Nanobody variants against an Amnibacterium nucleotidyltransferase

The starting design is a nanobody that sets its CDR2 and CDR3 against a patch of strands on a nucleotidyltransferase from Amnibacterium. All structures and binding outcomes here are predictions, with no experimental measurements behind them.

Target sequence: MAVAIGSPQDADLVTGSSGRPRLLRWHARTYRVTDAPTPLEDALASMTTHPLPVHGWRFQGTCTHDGETLVFDVVALGAGWRVLKTYA

Starting nanobody: DVQLVESGGGLVQPGGSLRLSCAASGFTFSSYVMGWFRQAPGKEREFIGAIFSLDSFPYYAVSEKGRFTISRDNSKNTLYLQMNSLRPEDTAVYYCAASPRGFTISEDPRDYDYWGQGTLVTVSS

Modelled complex:
């Protein structure tokens, strides 16, 4: 499995209590979070020889328009959020 | 220094409308997420909605969708809340809030750095 580090995919996030994602805006689409998000840094810490601090989330999102459902890996990068990878 | 000043509150009958304003100074308004919260007597501060910085896309708490509209005018450094079809349960102190994290809307009041003093809205017949 390969993680695409540094991909420039801008996103907006809505968060609830304790910073957990509730909604993602990405590629002009809106995805409602439909599972229990998990911290991405735990999932990624064992996959690199030289781990970097990564603050992010893995969650399932369902598009509010057409029901498309994907799993997203998102990270806080600079001033915004980036989608590192999606899974069907 | 940063200031947020709400105005437009008052007494209104059920079914009426009010428009609240929040005048901002002391920061780059267009780069901040701006939000509205309210606090009814004896209750916790409740998230109403917020608006992202650059594209001014609004997000509303599920319970408030349809009656309230949030907008911003970056040229006037002003945030607005249009409230229609008001009900007695909308009686509360209404607060505007600001966060420098322009790509994140948080429903948690602890994630907002700056707050106004509030404006009272009373809905009563």
């Amino acid at each position: 499995m390969a993680v695409a580090i540094g991909s420039p995919q801008d996103a907006d996030l809505v968060t609830g209590s304790s910073g957990r994602p509730r909604l993602l805006r990405w590629h002009a689409r809106t995805y409602r979070v439909t599972d229990a998000p998990t911290p991405l840094e735990d999932a990624l810490a064992s996959m690199t020889t030289h781990p970097l601090p990564v603050h992010g989330w893995r969650f399932q999102g369902t598009c509010t328009h057409d029901g498309e459902t994907l799993v997203f890996d998102v990270v806080a990068l600079g001033a915004g959020w980036r989608v590192l990878k999606t899974y069907a | 220094d940063v200031q947020l000043v709400e105005s437009g509150g008052g007494l209104v009958q059920p079914g009426g409308s009010l428009r609240l304003s929040c005048a901002a100074s002391g920061f780059t308004f267009s780069s901040y997420v701006m939000g509205w919260f309210r606090q009814a007597p004896g209750k916790e501060r409740e998230f109403i909605g917020a608006i992202f910085s650059l594209d001014s896309f609004p997000y509303y708490a599920v319970s408030e969708k349809g009656r309230f509209t949030i907008s911003r005018d970056n040229s006037k450094n002003t945030l607005y809340l249009q409230m229609n079809s008001l009900r007695p349960e909308d009686t509360a102190v209404y607060y505007c809030a600001a966060s420098p994290r322009g790509f994140t809307i948080s429903e948690d009041p602890r994630d907002y750095d700056y707050w106004g003093q509030g404006t009272l809205v009373t809905v009563s017949s």

Residues are numbered sequentially along each chain, not by an antibody scheme. In CDR3, the backbone of F103, I105 and E107 hydrogen-bonds to the target backbone at L13 and T15, much like an added strand. Binder T104 hydrogen-bonds to target W81, and E107 forms a salt bridge with target R22. In CDR2, F52, F57 and Y59 cover a surface that includes target V14, L23 and R25, while D55 pairs with R25 but lies near the like-charged target D12.

Each mutant is compared with the parent, meaning the best design so far, and a mutation is carried forward only if it improves on it.

T104V replaces the threonine that hydrogen-bonds to target W81. Should it be adopted, the target is predicted to be held far more weakly. Valine only grazes target L13, T15 and W81. The two side chains are nearly the same shape, so the missing hydroxyl is the likely cause.

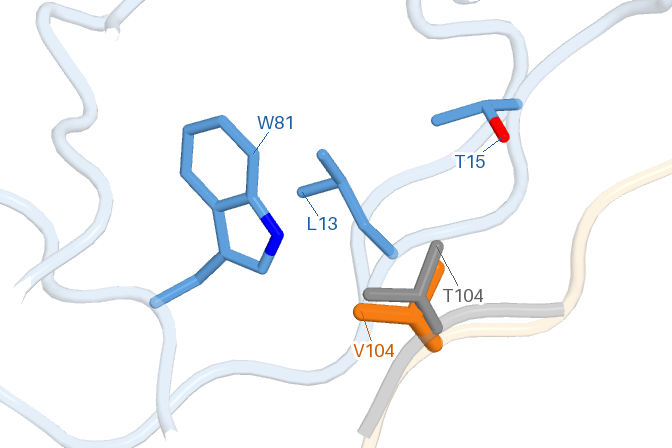
T104V beside target L13, T15 and W81, with the old side chain gray, the new one orange and target residues blue. Each close-up shows one of several predicted models, with close polar atoms joined by dashes; the text counts only contacts that most of the models share.

S56G trims a CDR2 serine that has no lasting contact with the target. With it in place, the nanobody is expected to bind about as well as the parent. Glycine makes no steady contact either, which suggests that this side chain contributes little. S56 stays.

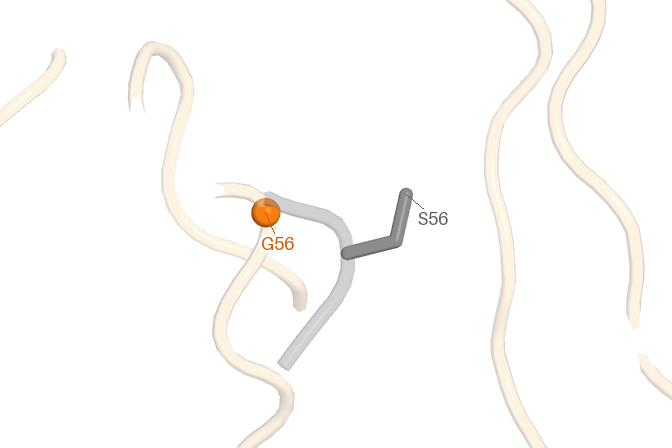
S56G, with no target residue near enough to be drawn.

F103P replaces a phenylalanine that rests on target G80 and pairs through its backbone with target L13. In silico, this should lower affinity sharply. No reliable bound arrangement emerges, so new contacts cannot be read. Proline lacks an amide hydrogen and restricts the backbone, either of which could upset strand pairing.

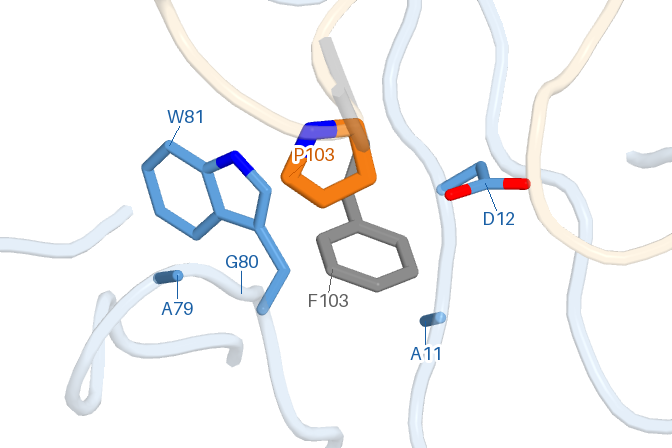
F103P with target A11, D12, A79, G80 and W81.

F103I puts isoleucine at the same site, by target L13 and G80. With it in place, predicted binding is far weaker than for the parent. Again the nanobody cannot be placed with confidence. A side chain that branches right beside the backbone may be hard to accommodate here.

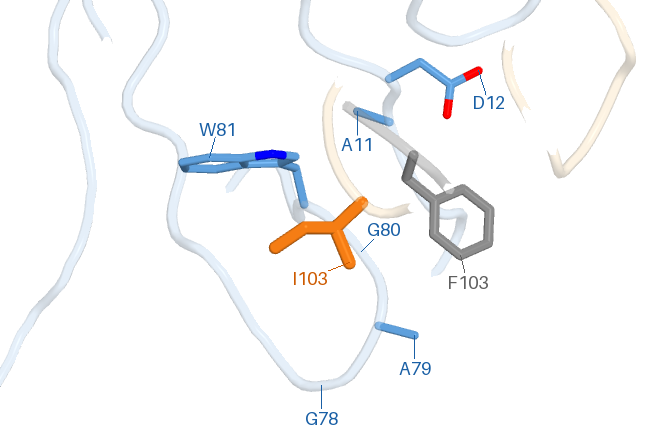
F103I with target A11, D12 and G78 through W81.

D108N neutralizes a CDR3 aspartate that just brushes target S17. Once it is made, the target is expected to be held more tightly. Asparagine settles against S17 and hydrogen-bonds to its backbone, probably helped by an amide that can donate a hydrogen bond where a carboxylate cannot. This mutant becomes the parent.

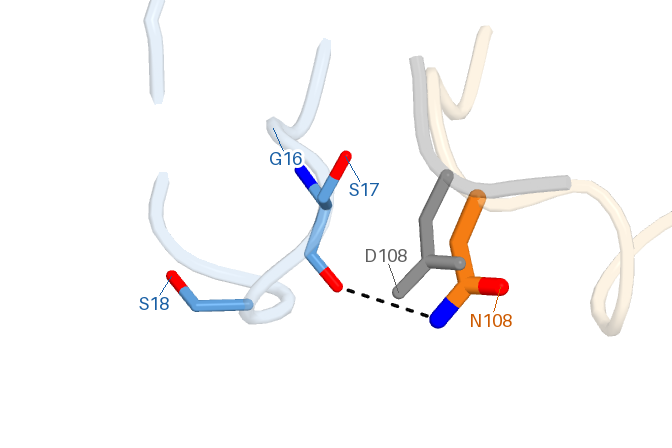
D108N beside target G16, S17 and S18.

I105V shortens the isoleucine that lies on target V14 and pairs with the backbone of L13 and T15. The modelled nanobody plausibly binds about the same. Valine preserves these contacts, so a slightly smaller branched hydrophobic residue appears sufficient. The parent keeps I105.

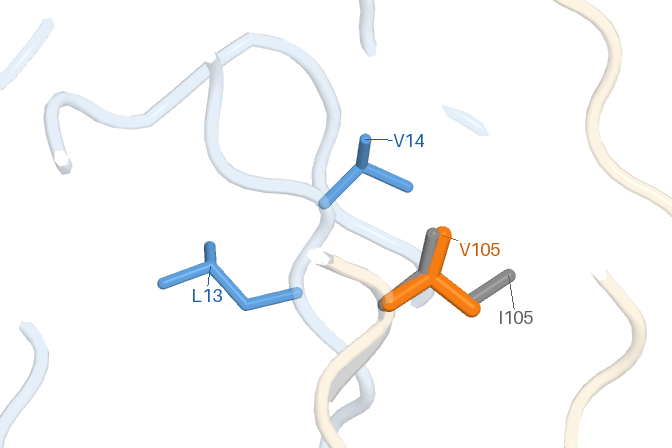
I105V beside target L13 and V14.

F103S removes a ring that, in this parent, leans on target A79 and G80. The computed result is higher affinity. Serine keeps the backbone pairing with target L13, and now touches and hydrogen-bonds to target D12. A small residue may simply fit this stretch better, so the new bond need not be the reason. F103S joins D108N in the parent.

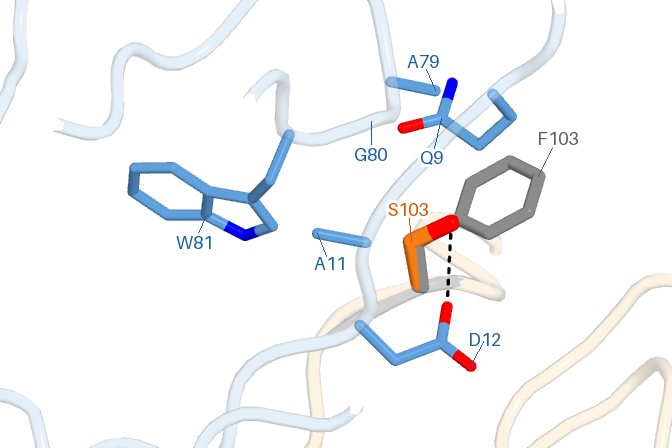
F103S among target Q9, A11, D12, A79, G80 and W81.

F57V replaces the CDR2 ring that lies against target R25. With valine in place, modelled binding is weaker than for the parent. Valine still reaches R25, but presumably offers the long arginine side chain less surface than a flat aromatic face does.

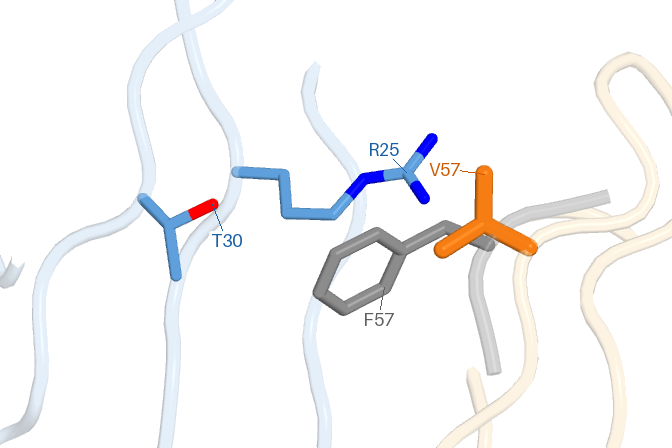
F57V near target R25 and T30.

T104A cuts back the threonine bonded to target W81. Should it be adopted, the predicted hold on the target will be much weaker. Alanine touches target L13 but cannot make the W81 bond, and binder F52 loses its own contact with L13. Taken with T104V, this points to the hydroxyl as the important feature.

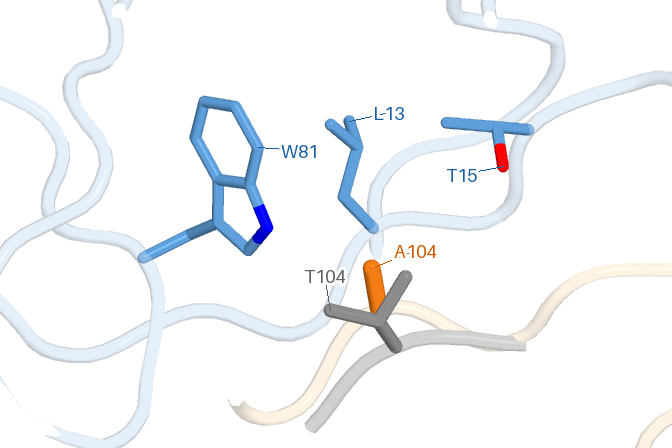
T104A with target L13, T15 and W81.

L54R puts arginine in place of a CDR2 leucine that has no consistent target contact. With this mutation, the nanobody is predicted to bind better. Arginine lies against target D10 and D12, hydrogen-bonds to the backbone of A11 and forms a salt bridge with D12. Its reach and positive charge likely suit this acidic patch, especially with binder D55 nearby. L54R is carried forward with F103S and D108N.

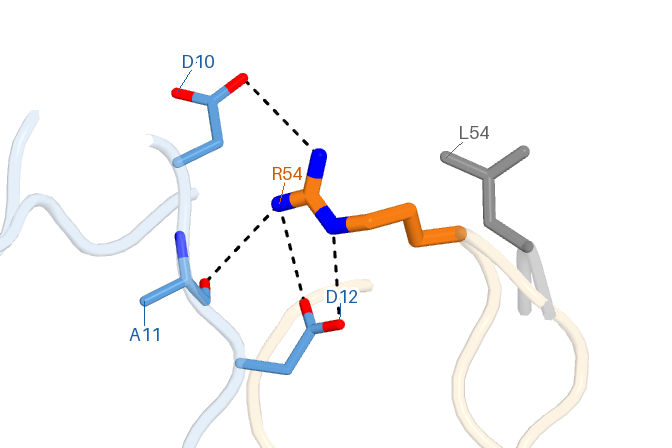
L54R beside target D10, A11 and D12.

I105Y brings an aromatic ring to the position that sits on target V14, within the paired backbone. In silico, affinity should fall steeply. Tyrosine keeps the pairing and spreads over target D12, L13 and V14, but binder S103 loses its bond to D12 and F52 its contact with L13. The ring probably crowds its neighbors, and new contacts from binder Y60 and V62 to target R22 do not appear to compensate.

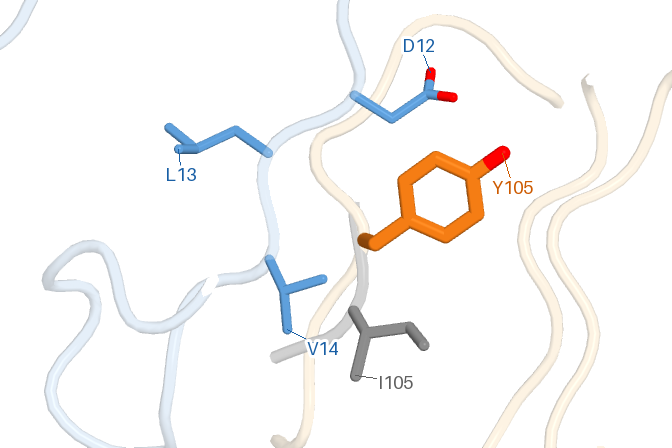
I105Y with target D12, L13 and V14.

S103G removes the serine side chain that hydrogen-bonds to target D12. With glycine in place, computed binding is about the same as for the parent. Its backbone bonds to target A79 as well as L13. The D12 bond thus seems replaceable, and small size best explains what this position accepts. S103 is retained.

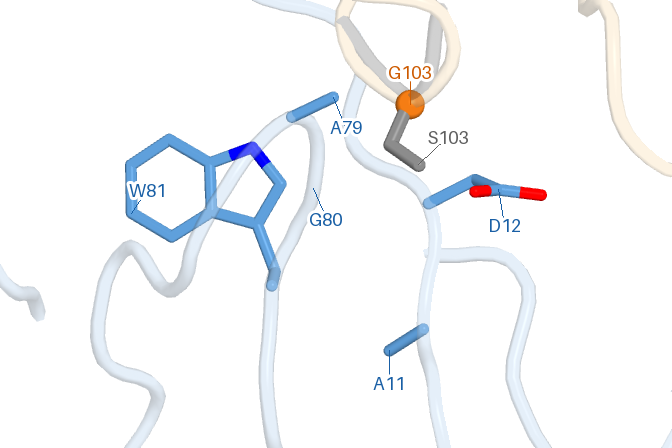
S103G with target A11, D12, A79, G80 and W81.

S106N enlarges a serine that only skims target T15 and G16. If it is adopted, the target is expected to be held more weakly. Asparagine hydrogen-bonds to T15 and to the backbone of G16, but neighboring binder E107 loses its backbone bond to T15 and its contact with G16. The new side-chain bonds seem a poor trade for strand pairing.

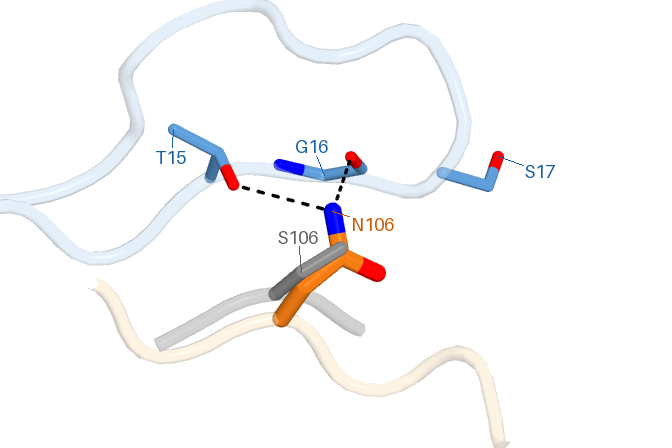
S106N beside target T15, G16 and S17.

F52Y adds a hydroxyl to the ring nestled among target D12, L13, V14 and R25. The resulting nanobody is predicted to bind far worse. Tyrosine still touches D12 and R25 and hydrogen-bonds to the L13 backbone, but the packing against L13 and V14 is gone. Binder R54 also stops packing against D12 and comes near the like-charged R25. Making room for the hydroxyl probably disturbs a close hydrophobic fit.

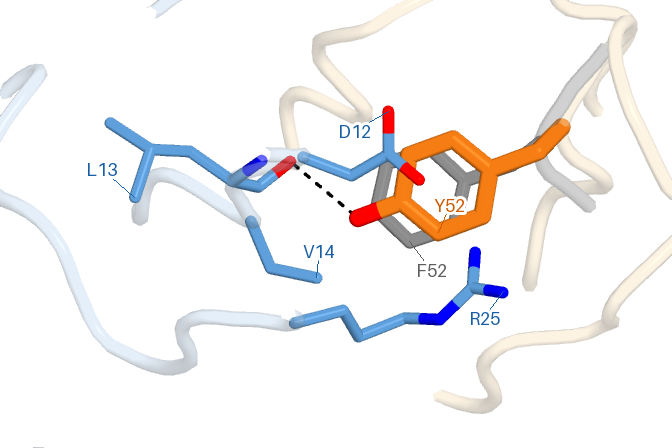
F52Y among target D12, L13, V14 and R25.

F52I exchanges that same ring, with its contacts from target D12 across to R25, for a branched aliphatic chain. In silico, this should reduce affinity greatly. Isoleucine retains only the D12 contact. Both mutations at this position suggest a site closely matched to phenylalanine.

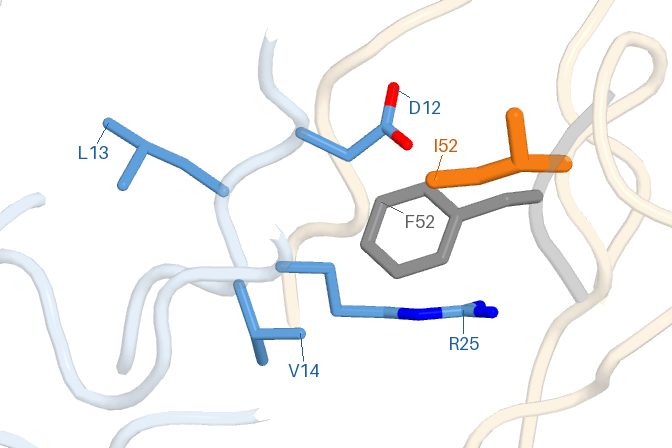
F52I among target D12, L13, V14 and R25.

I105G strips away the side chain that covers target V14. With it gone, predicted binding is far weaker than for the parent. Glycine still pairs with target L13 and T15, but the V14 packing disappears, as do binder S103's bond to target D12 and N108's packing against target S17. Despite contacts gained at target R22 and A79, the loop seems to need a compact hydrophobic anchor here.

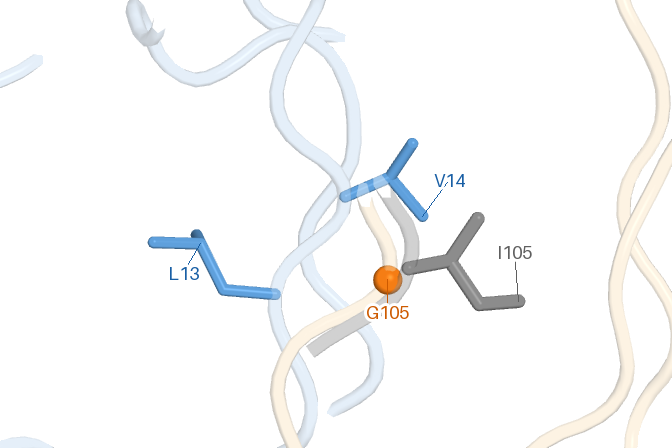
I105G beside target L13 and V14.

Y59E substitutes an acid for the tyrosine lying over target V14 and L23. Should it be adopted, the modelled hold on the target will be weaker. Glutamate still touches those residues, and binder Y60 and V62 pick up contacts with target R22. A charged group is probably a poorer cover for this hydrophobic patch than a ring.

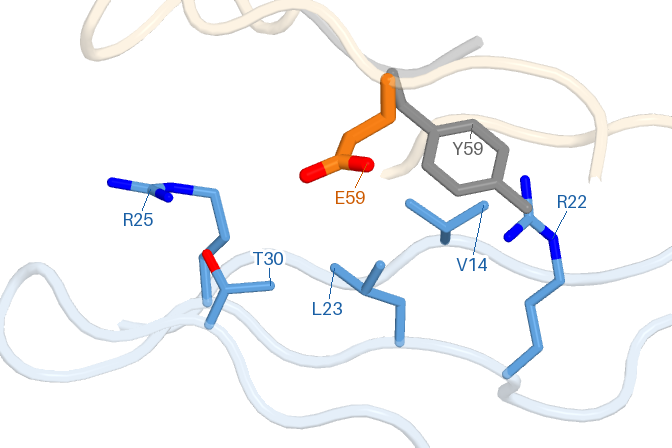
Y59E with target V14, R22, L23, R25 and T30.

The highest-ranked design in the series carries L54R, F103S and D108N. It is predicted to bind far better than the starting nanobody, and its interface is modelled with confidence.

Final nanobody: DVQLVESGGGLVQPGGSLRLSCAASGFTFSSYVMGWFRQAPGKEREFIGAIFSRDSFPYYAVSEKGRFTISRDNSKNTLYLQMNSLRPEDTAVYYCAASPRGSTISENPRDYDYWGQGTLVTVSS

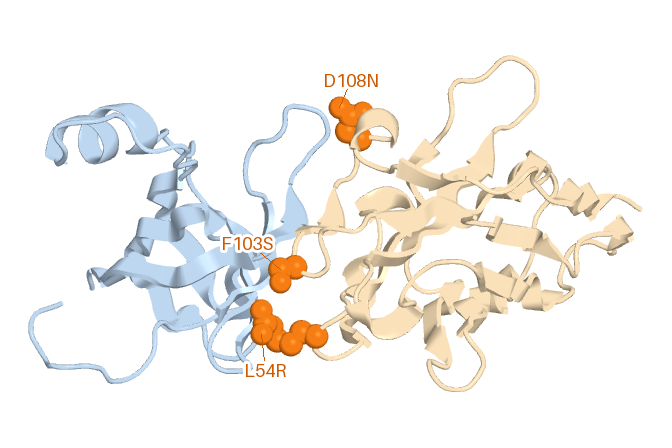
The whole final complex, with the target pale blue, the nanobody pale orange and the side chains of R54, S103 and N108 as orange spheres.

The predictions favor a binder whose CDR3 backbone pairs with target L13 and T15. Along that stretch, they favor serine or glycine at 103, threonine at 104 to bond with target W81, and isoleucine or valine at 105 over target V14. Serine at 106 leaves the pairing of E107 intact, and asparagine at 108 engages target S17. In CDR2, they favor phenylalanine at 52, arginine at 54 facing target D10 and D12, and aromatic rings at 57 and 59 against target R25 and the V14 and L23 patch, respectively.

The largest predicted losses come from replacing F52, removing the hydroxyl at 104, putting proline or isoleucine at 103, and making 105 much larger or smaller. An extra hydrogen bond is also best avoided when it comes at the cost of backbone pairing or hydrophobic packing.